A minibinder against a Phocaeicola glycosyl transferase family protein

The surface this binder covers consists of a strand near the start of the target chain, a second strand at its far end, and a neighboring helix with the loop that follows it. The target is a glycosyl transferase family protein from Phocaeicola, possibly just one domain of it.

Target sequence: MMKEITVVMPVYKVEKYVSECLDSIINQTFDCFECIIIDDCSPDNSMRLIEEKLAGYKGNISFRIVRNERNEGVSAARNKGIELSRGGYLFL

The binder has 65 residues, arranged as one strand and two helices.

Starting design: GLSIAIAVKMPDDPEYRRKIRRAVRRIRRKYAGEPNPVKAAGLALDEMAEAAHELIEEHKRRAAQ

Modelled complex:
Amino acid sequence: MMKEITVVMPVYKVEKYVSECLDSIINQTFDCFECIIIDDCSPDNSMRLIEEKLAGYKGNISFRIVRNERNEGVSAARNKGIELSRGGYLFL
Amino acid sequence: GLSIAIAVKMPDDPEYRRKIRRAVRRIRRKYAGEPNPVKAAGLALDEMAEAAHELIEEHKRRAAQ
């Protein structure tokens, strides 16, 4: 089922925060959304931590990981996720 | 810091587009003072997603009448 709300999470060098951030997303009372995670070629453990957390996830949120081949910057990564969501209104 | 964006499929109805934008702006202001940025982002996301969902569902109900 296509979700009408998309959360875009650009990832670059956030290994210190990402597990807590995913916990807050996973534990949302409202779970009728997709979450597009944009790996902006993160050099740290951010993506490994994300993948480990999502491997155990069994809820209703639709997670999608998209990897950049090189670091393009947080604004470009965010814009890529926005384009993938198609027709959404965007918030930061 | 961590950056999160929310994209919402907007109804064509300008009234509902305005309502959604207003709700998001209010919620952003509500959590702007929270000192823990991960907590602030999570709380804002939960409230924004629910508010947007409720407005989209209301629009669908009125269009079906």

At the outset, the binder's strand makes backbone hydrogen bonds with target E4, T6, V8 and Y89, while its second helix lies across target E20, C21, Q28, F30 and E4. Each mutant is made from the best design so far, called the parent, and compared with it. Structures and outcomes are all computed, with a predicted interface score taking the place of any measurement. Mutations always refer to the binder.

We begin with I6F and A49L. In the strand, I6 only grazes the target, and in the second helix A49 rests on target F30. The mutant is predicted to bind more tightly and becomes the parent. F6 packs against target I5, F91 and L92 and forms a backbone hydrogen bond with F91, while L49 reaches target I5, Q28, F30 and F33. The larger side chains probably fill hydrophobic space, though we cannot divide the credit.

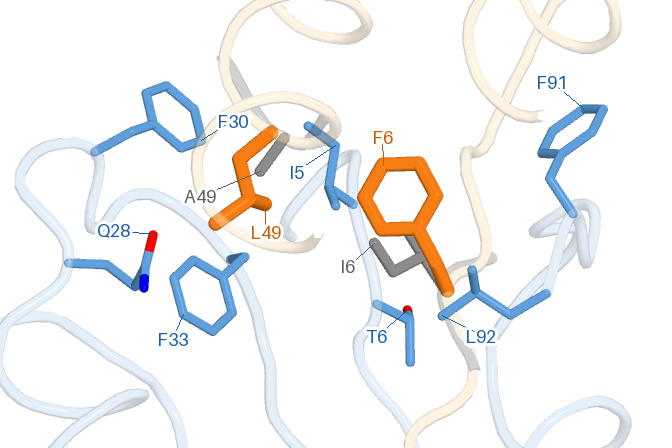
I6F and A49L near target I5, F30, F33, F91 and L92, with old side chains gray, new ones orange and target residues blue. These views use one predicted model apiece and draw its polar contacts as dashes; the discussion ignores those that don't recur across predictions.

Next come S3K and V38A. S3 sits in a loop, brushing target V8, M9 and P10, and V38 lies against target Y17 and E20. The score is essentially unchanged, so the parent stays. K3 meets target V74, and A38 contacts target E20 and C21. Binder N36 and P37 pick up target E20 and Y17, which may compensate for the smaller side chain.

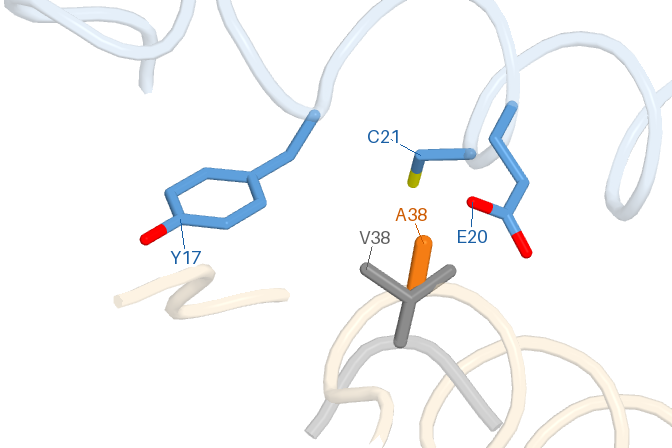
V38A beside target Y17, E20 and C21.

Another mutant pairs K9Q with V38I. K9 bonds through its backbone to target E4 and also contacts target R86 and G87, while V38 covers target Y17 and E20. Predicted binding is about the same, and neither mutation is kept. Q9 loses a hydrogen bond to target R86 but retains the strand pairing, and I38 touches what valine did, so little seems to be disturbed.

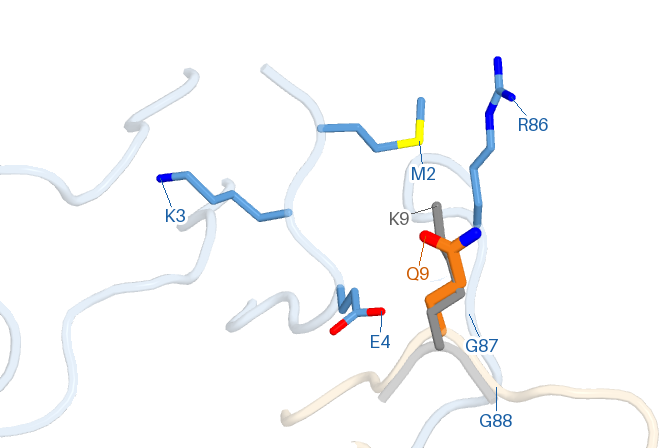
K9Q with target E4, R86 and G87.

Now take A7R and M10H. A7 pairs with the backbone of target T6, and M10 lightly touches target Y89. This mutant is inferior by the score. R7 keeps the pairing and adds target I82, S85, G87 and G88, whereas H10 has no stable partner. Extra contacts need not help: crowding a charged group among them may carry a cost.

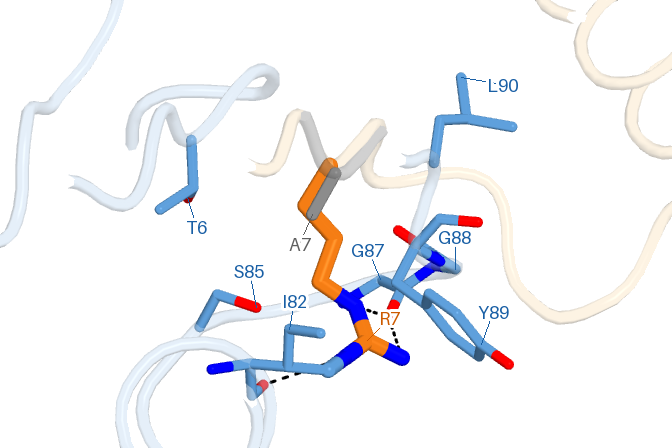
A7R among target T6, I82, S85, G87 and G88.

R17E and D46E alter one residue in each helix. R17 leans on target Y89, and D46 makes a backbone hydrogen bond to target Q28. The mutant is superior by the score, and both mutations carry forward. E17 has no lasting contact, E46 only skims target Q28, and binder M10 now meets target G88. These contacts do not readily explain the gain.

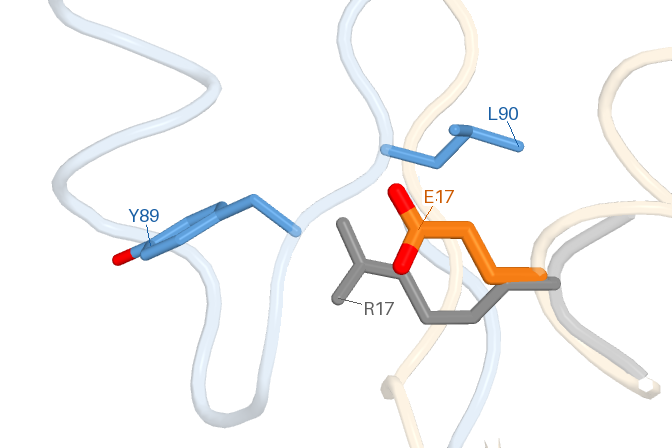
R17E near target Y89 and L90.

Consider L2M, K9E and L49G together. L2 touches target C21, K9 touches target E4 and G87, and L49 sits among target I5, Q28, F30 and F33. The mutant is predicted to bind far more weakly. M2 spreads over more of the target, but G49 leaves its hydrophobic patch almost bare, and E9 puts an acid beside target E4. Lost packing, glycine's poor helix propensity and charge repulsion could all contribute.

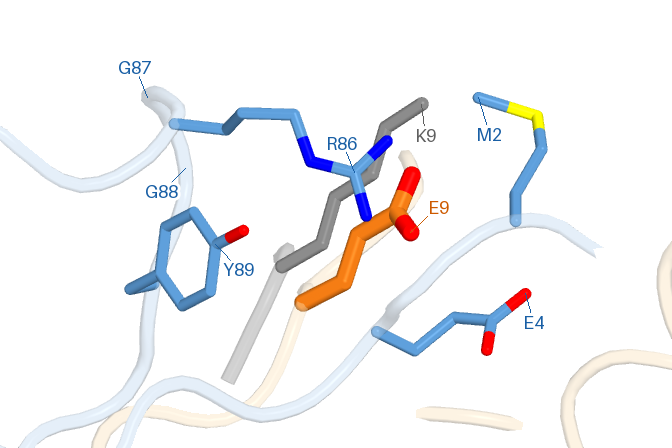
K9E with target E4, R86 and G87.

M10R changes a single loop residue just beyond the strand, where methionine rests on target G88. It is predicted to bind far more tightly and becomes the parent. R10 makes a backbone hydrogen bond with target G88, binder F6 makes one with target L92, and binder A5 and A7 settle against target F91. No salt bridge appears, so arginine may work by helping the backbone align with the target's terminal strand.

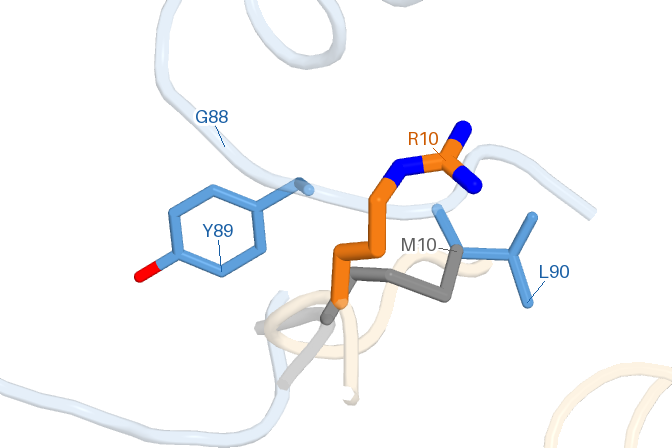
M10R alongside target G88, Y89 and L90.

The next mutant carries E46D and K60H. E46 is in marginal contact with target Q28, and K60 forms a salt bridge with target E4. The result is far inferior by the score. D46 packs against target Q28, but H60 hardly reaches target E4, and binder L45 and L49 each lose some packing. Histidine is shorter and mostly uncharged, making the broken salt bridge a plausible cause, although it is not isolated.

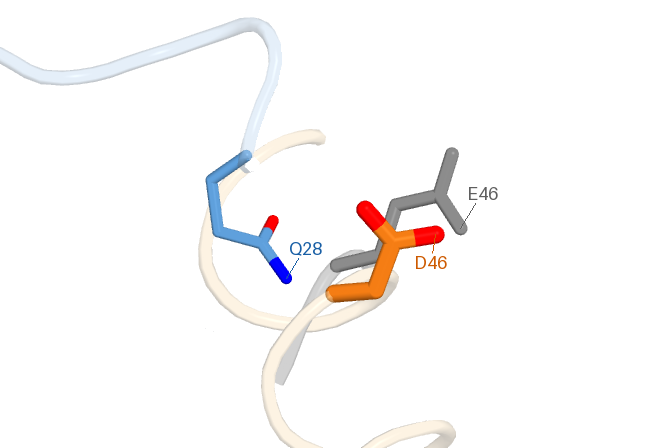
E46D next to target Q28.

E46Y and I56L also change the second helix, where E46 grazes target Q28 and I56 covers target E4 and I5. The mutant is predicted to bind more weakly. Y46 finds little to hold despite its size, and L56 keeps target I5 but loses E4. Isoleucine's branching may suit this spot better, or tyrosine may be poorly placed.

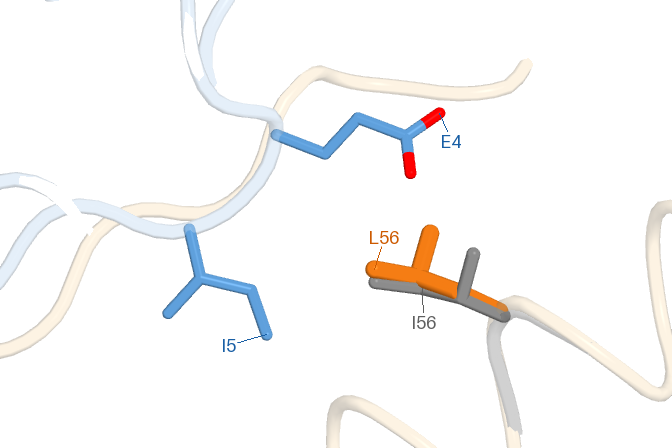
I56L with target E4 and I5.

Turn to R21W and G42Q. In the first helix, R21 lies on target L90 and L92, and in the second, G42 just brushes target S24 and Q28. By the score, the mutant is far inferior. W21 contacts target L90 and F91, and Q42 presses on target S24, while binder F6 loses target V7 and binder A7 loses target F91. Added bulk at either site may push the strand out of place.

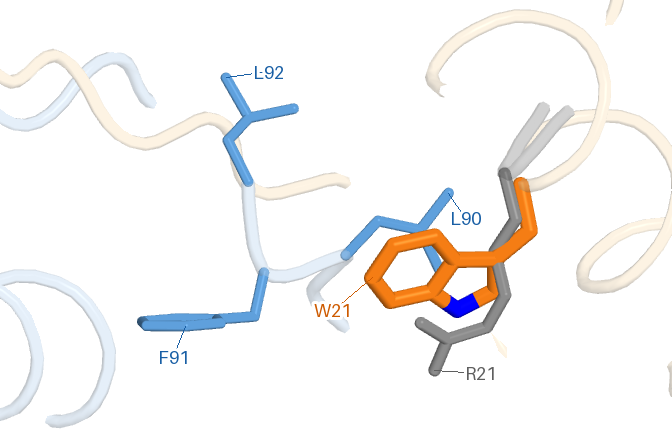
R21W beside target L90, F91 and L92.

Another combination is L2I, E46K and I56L. The parent's residues contact target C21, target Q28 (faintly), and target E4 and I5, respectively. This mutant is predicted to bind much more weakly. I2 moves to target Y17, K46 remains peripheral, and L56 this time keeps target E4 and loses I5. The binder's strand also sheds packing against target V7 and F91. Leucine again covers less than isoleucine at 56, but the other mutations may matter as much.

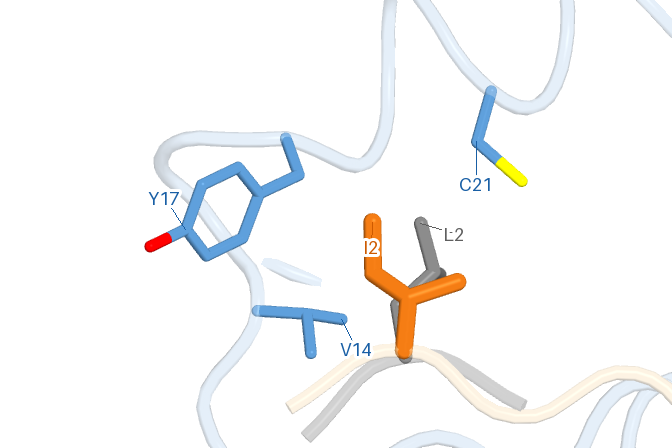
L2I near target V14, Y17 and C21.

Now consider I4L, R10M and V24H. I4 loosely touches target V7 to M9 and C21, R10 bonds to target G88, and V24 rests on target L92. The mutant is inferior by the score. L4 packs against target M9, and H24 hydrogen bonds to the backbone of target F91. However, M10 has no steady contact, and the bond from binder F6 to target L92 disappears. Undoing M10R probably outweighs the additions.

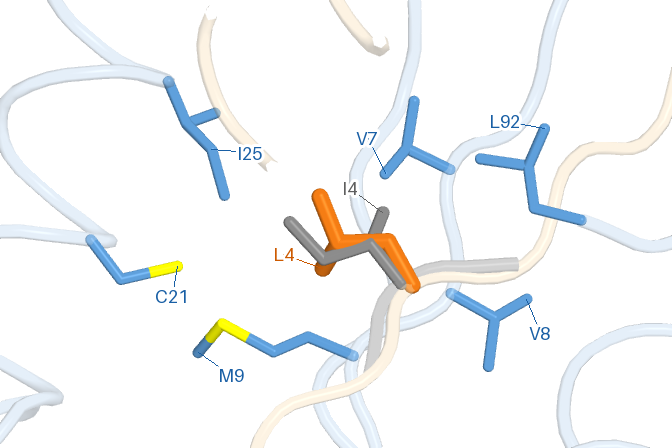
I4L among target V7, V8, M9 and C21.

S3L and A7S follow. S3 skims target V8 to P10, while A7 pairs with target T6 and nestles against target Y89 and F91. The mutant is predicted to bind far more weakly. L3 reaches target V74, and S7 trades aromatic packing for hydrogen bonds to target S85 and Y89. Binder F6 and V8 lose their backbone bonds to target L92 and L90. A polar group at position 7 may favor an arrangement that competes with strand pairing.

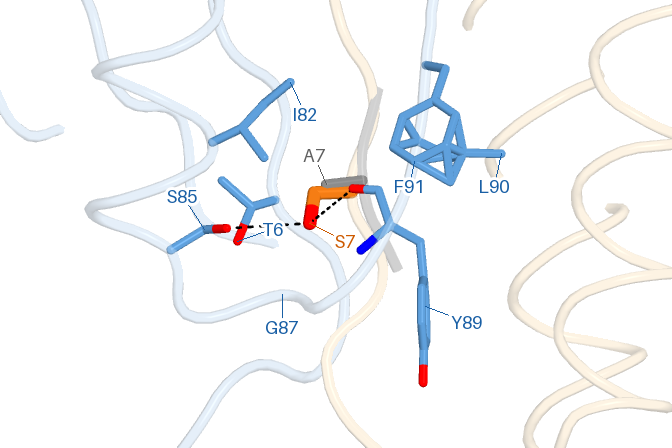
A7S with target T6, S85, Y89 and F91.

E34M, N36D and H59N change two loop residues and one in the second helix, none in steady contact with the target. The mutant is superior by the score and becomes the parent. M34 and N59 remain off the interface, and D36 lies near the like charge of target E20, which would ordinarily be unfavorable. The contacts offer no explanation for this improvement.

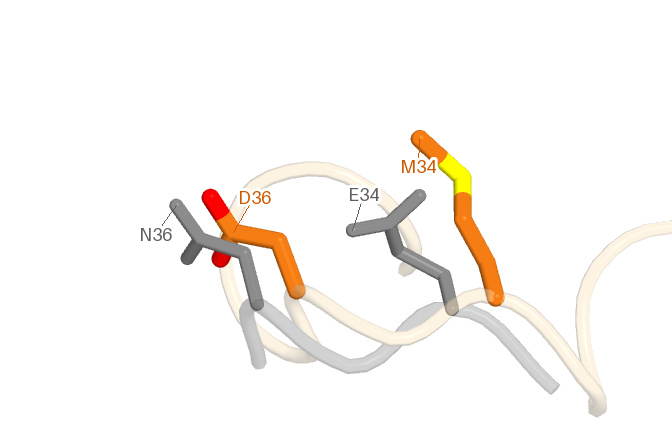
N36D and E34M, with no target residue near enough to be drawn.

F6P and K9M both fall in the strand. F6 packs against target I5, V7 and L92 and bonds to the L92 backbone, while K9 contacts target E4 and Y89. The mutant is far inferior by the score. P6 makes only glancing contacts, and although M9 stays paired with target E4, binder R10 loses its bond to target G88. Proline lacks an amide hydrogen and fits strands poorly, so it is the likelier culprit.

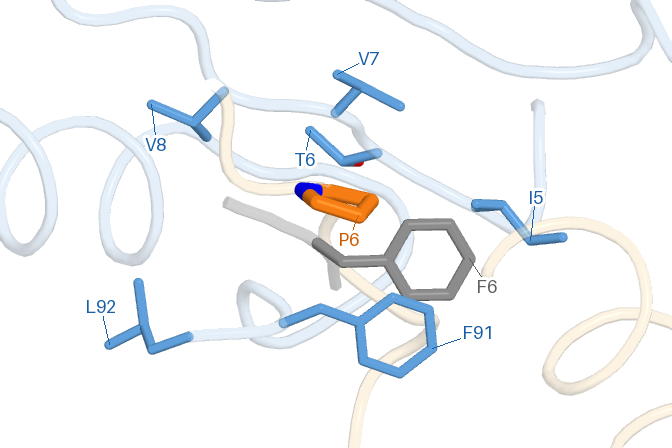
F6P among target I5, V7, F91 and L92.

F6V alone replaces the same ring that lies on target I5, V7 and L92. It is predicted to bind far more weakly. V6 packs and pairs with target L90 instead, and binder V8 switches its backbone bond from target L90 to G88, a slip of two residues. Valine is comfortable in strands, so the loss suggests that the large ring helps hold this register.

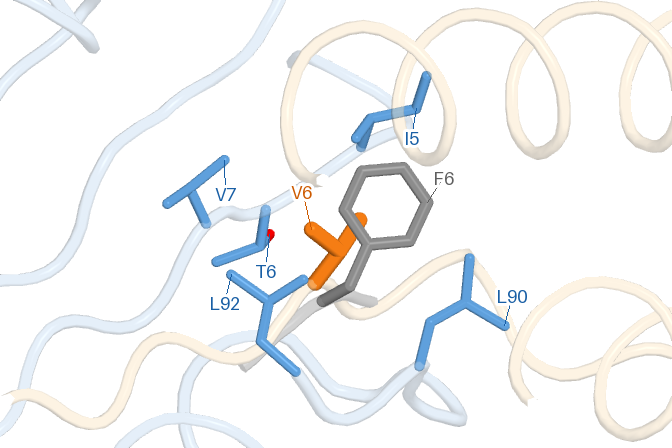
F6V with target I5, V7, L90 and L92.

Take L2M with A52F. L2 lies against target Y17 and C21, and A52 scarcely reaches target I5. The mutant is level with the parent by the score and is not kept. M2 contacts target M9, V14, V18 and C21, and F52 contacts target I5 and L92. Meanwhile binder F6, A7 and R21 each give up packing, so new contacts may simply replace old ones.

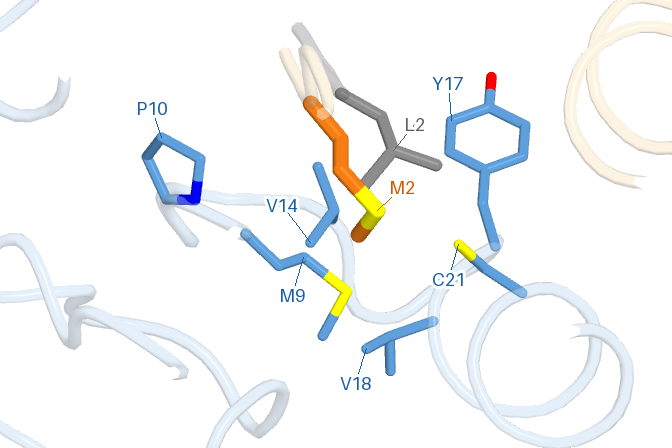
L2M among target M9, V14, V18 and C21.

L2Q, A5D and A52E revisit those two positions, by target Y17, C21 and I5, and also change A5, which pairs with target V8 and rests on target F91. The mutant is far inferior by the score. The binder shifts on the target, Q2 and D5 have no stable contacts, and backbone bonds from binder F6, A7 and V8 are lost, although E52 touches target I5. Polar and charged groups are probably too costly to bury against these hydrophobic surfaces.

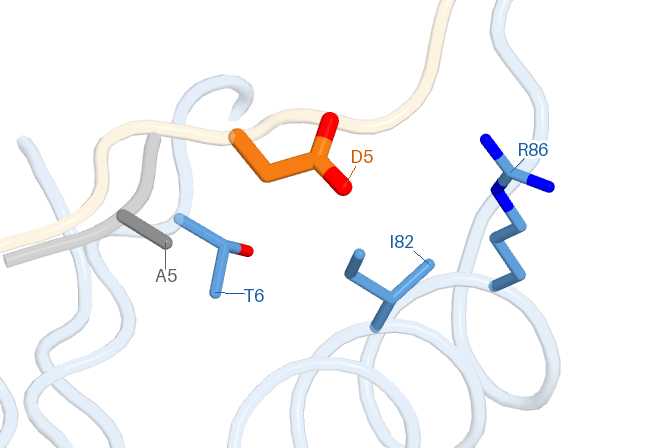
A5D near target T6, I82 and R86, with the old binder laid onto the new pose.

The best design overall carries I6F, M10R, R17E, E34M, N36D, D46E, A49L and H59N. It is predicted to bind far more tightly than the start, and its interface is modelled with confidence.

Final design: GLSIAFAVKRPDDPEYERKIRRAVRRIRRKYAGMPDPVKAAGLALEEMLEAAHELIEENKRRAAQ

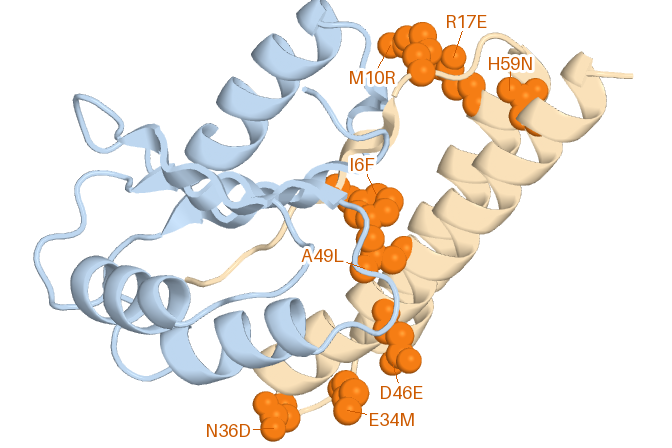
The final complex, with the target pale blue, the binder pale orange and side chains that differ from the start as orange spheres.

Above all, the predictions favor a binder strand paired on both sides. Binder positions 5, 7 and 9 bond to target V8, T6 and E4, while positions 6, 8 and 10 bond to target L92, L90 and G88. The clearest evidence, from single mutations, supports phenylalanine at 6 and arginine at 10. Small nonpolar side chains appear to suit 5 and 7, next to target F91.

Around that strand, the favored design has binder R21 and V24 against target L92, leucine at 49 in the patch formed by target I5, F30 and F33, isoleucine at 56, and lysine at 60 to meet target E4. These preferences come from combined mutations and are less certain. Binder position 38 accepts smaller or larger aliphatic side chains. The predictions argue against proline or valine at 6 and, more tentatively, against polar groups at 5 and 7, glycine at 49, added bulk at 21 or 42, and any new contact that costs the strand its pairing.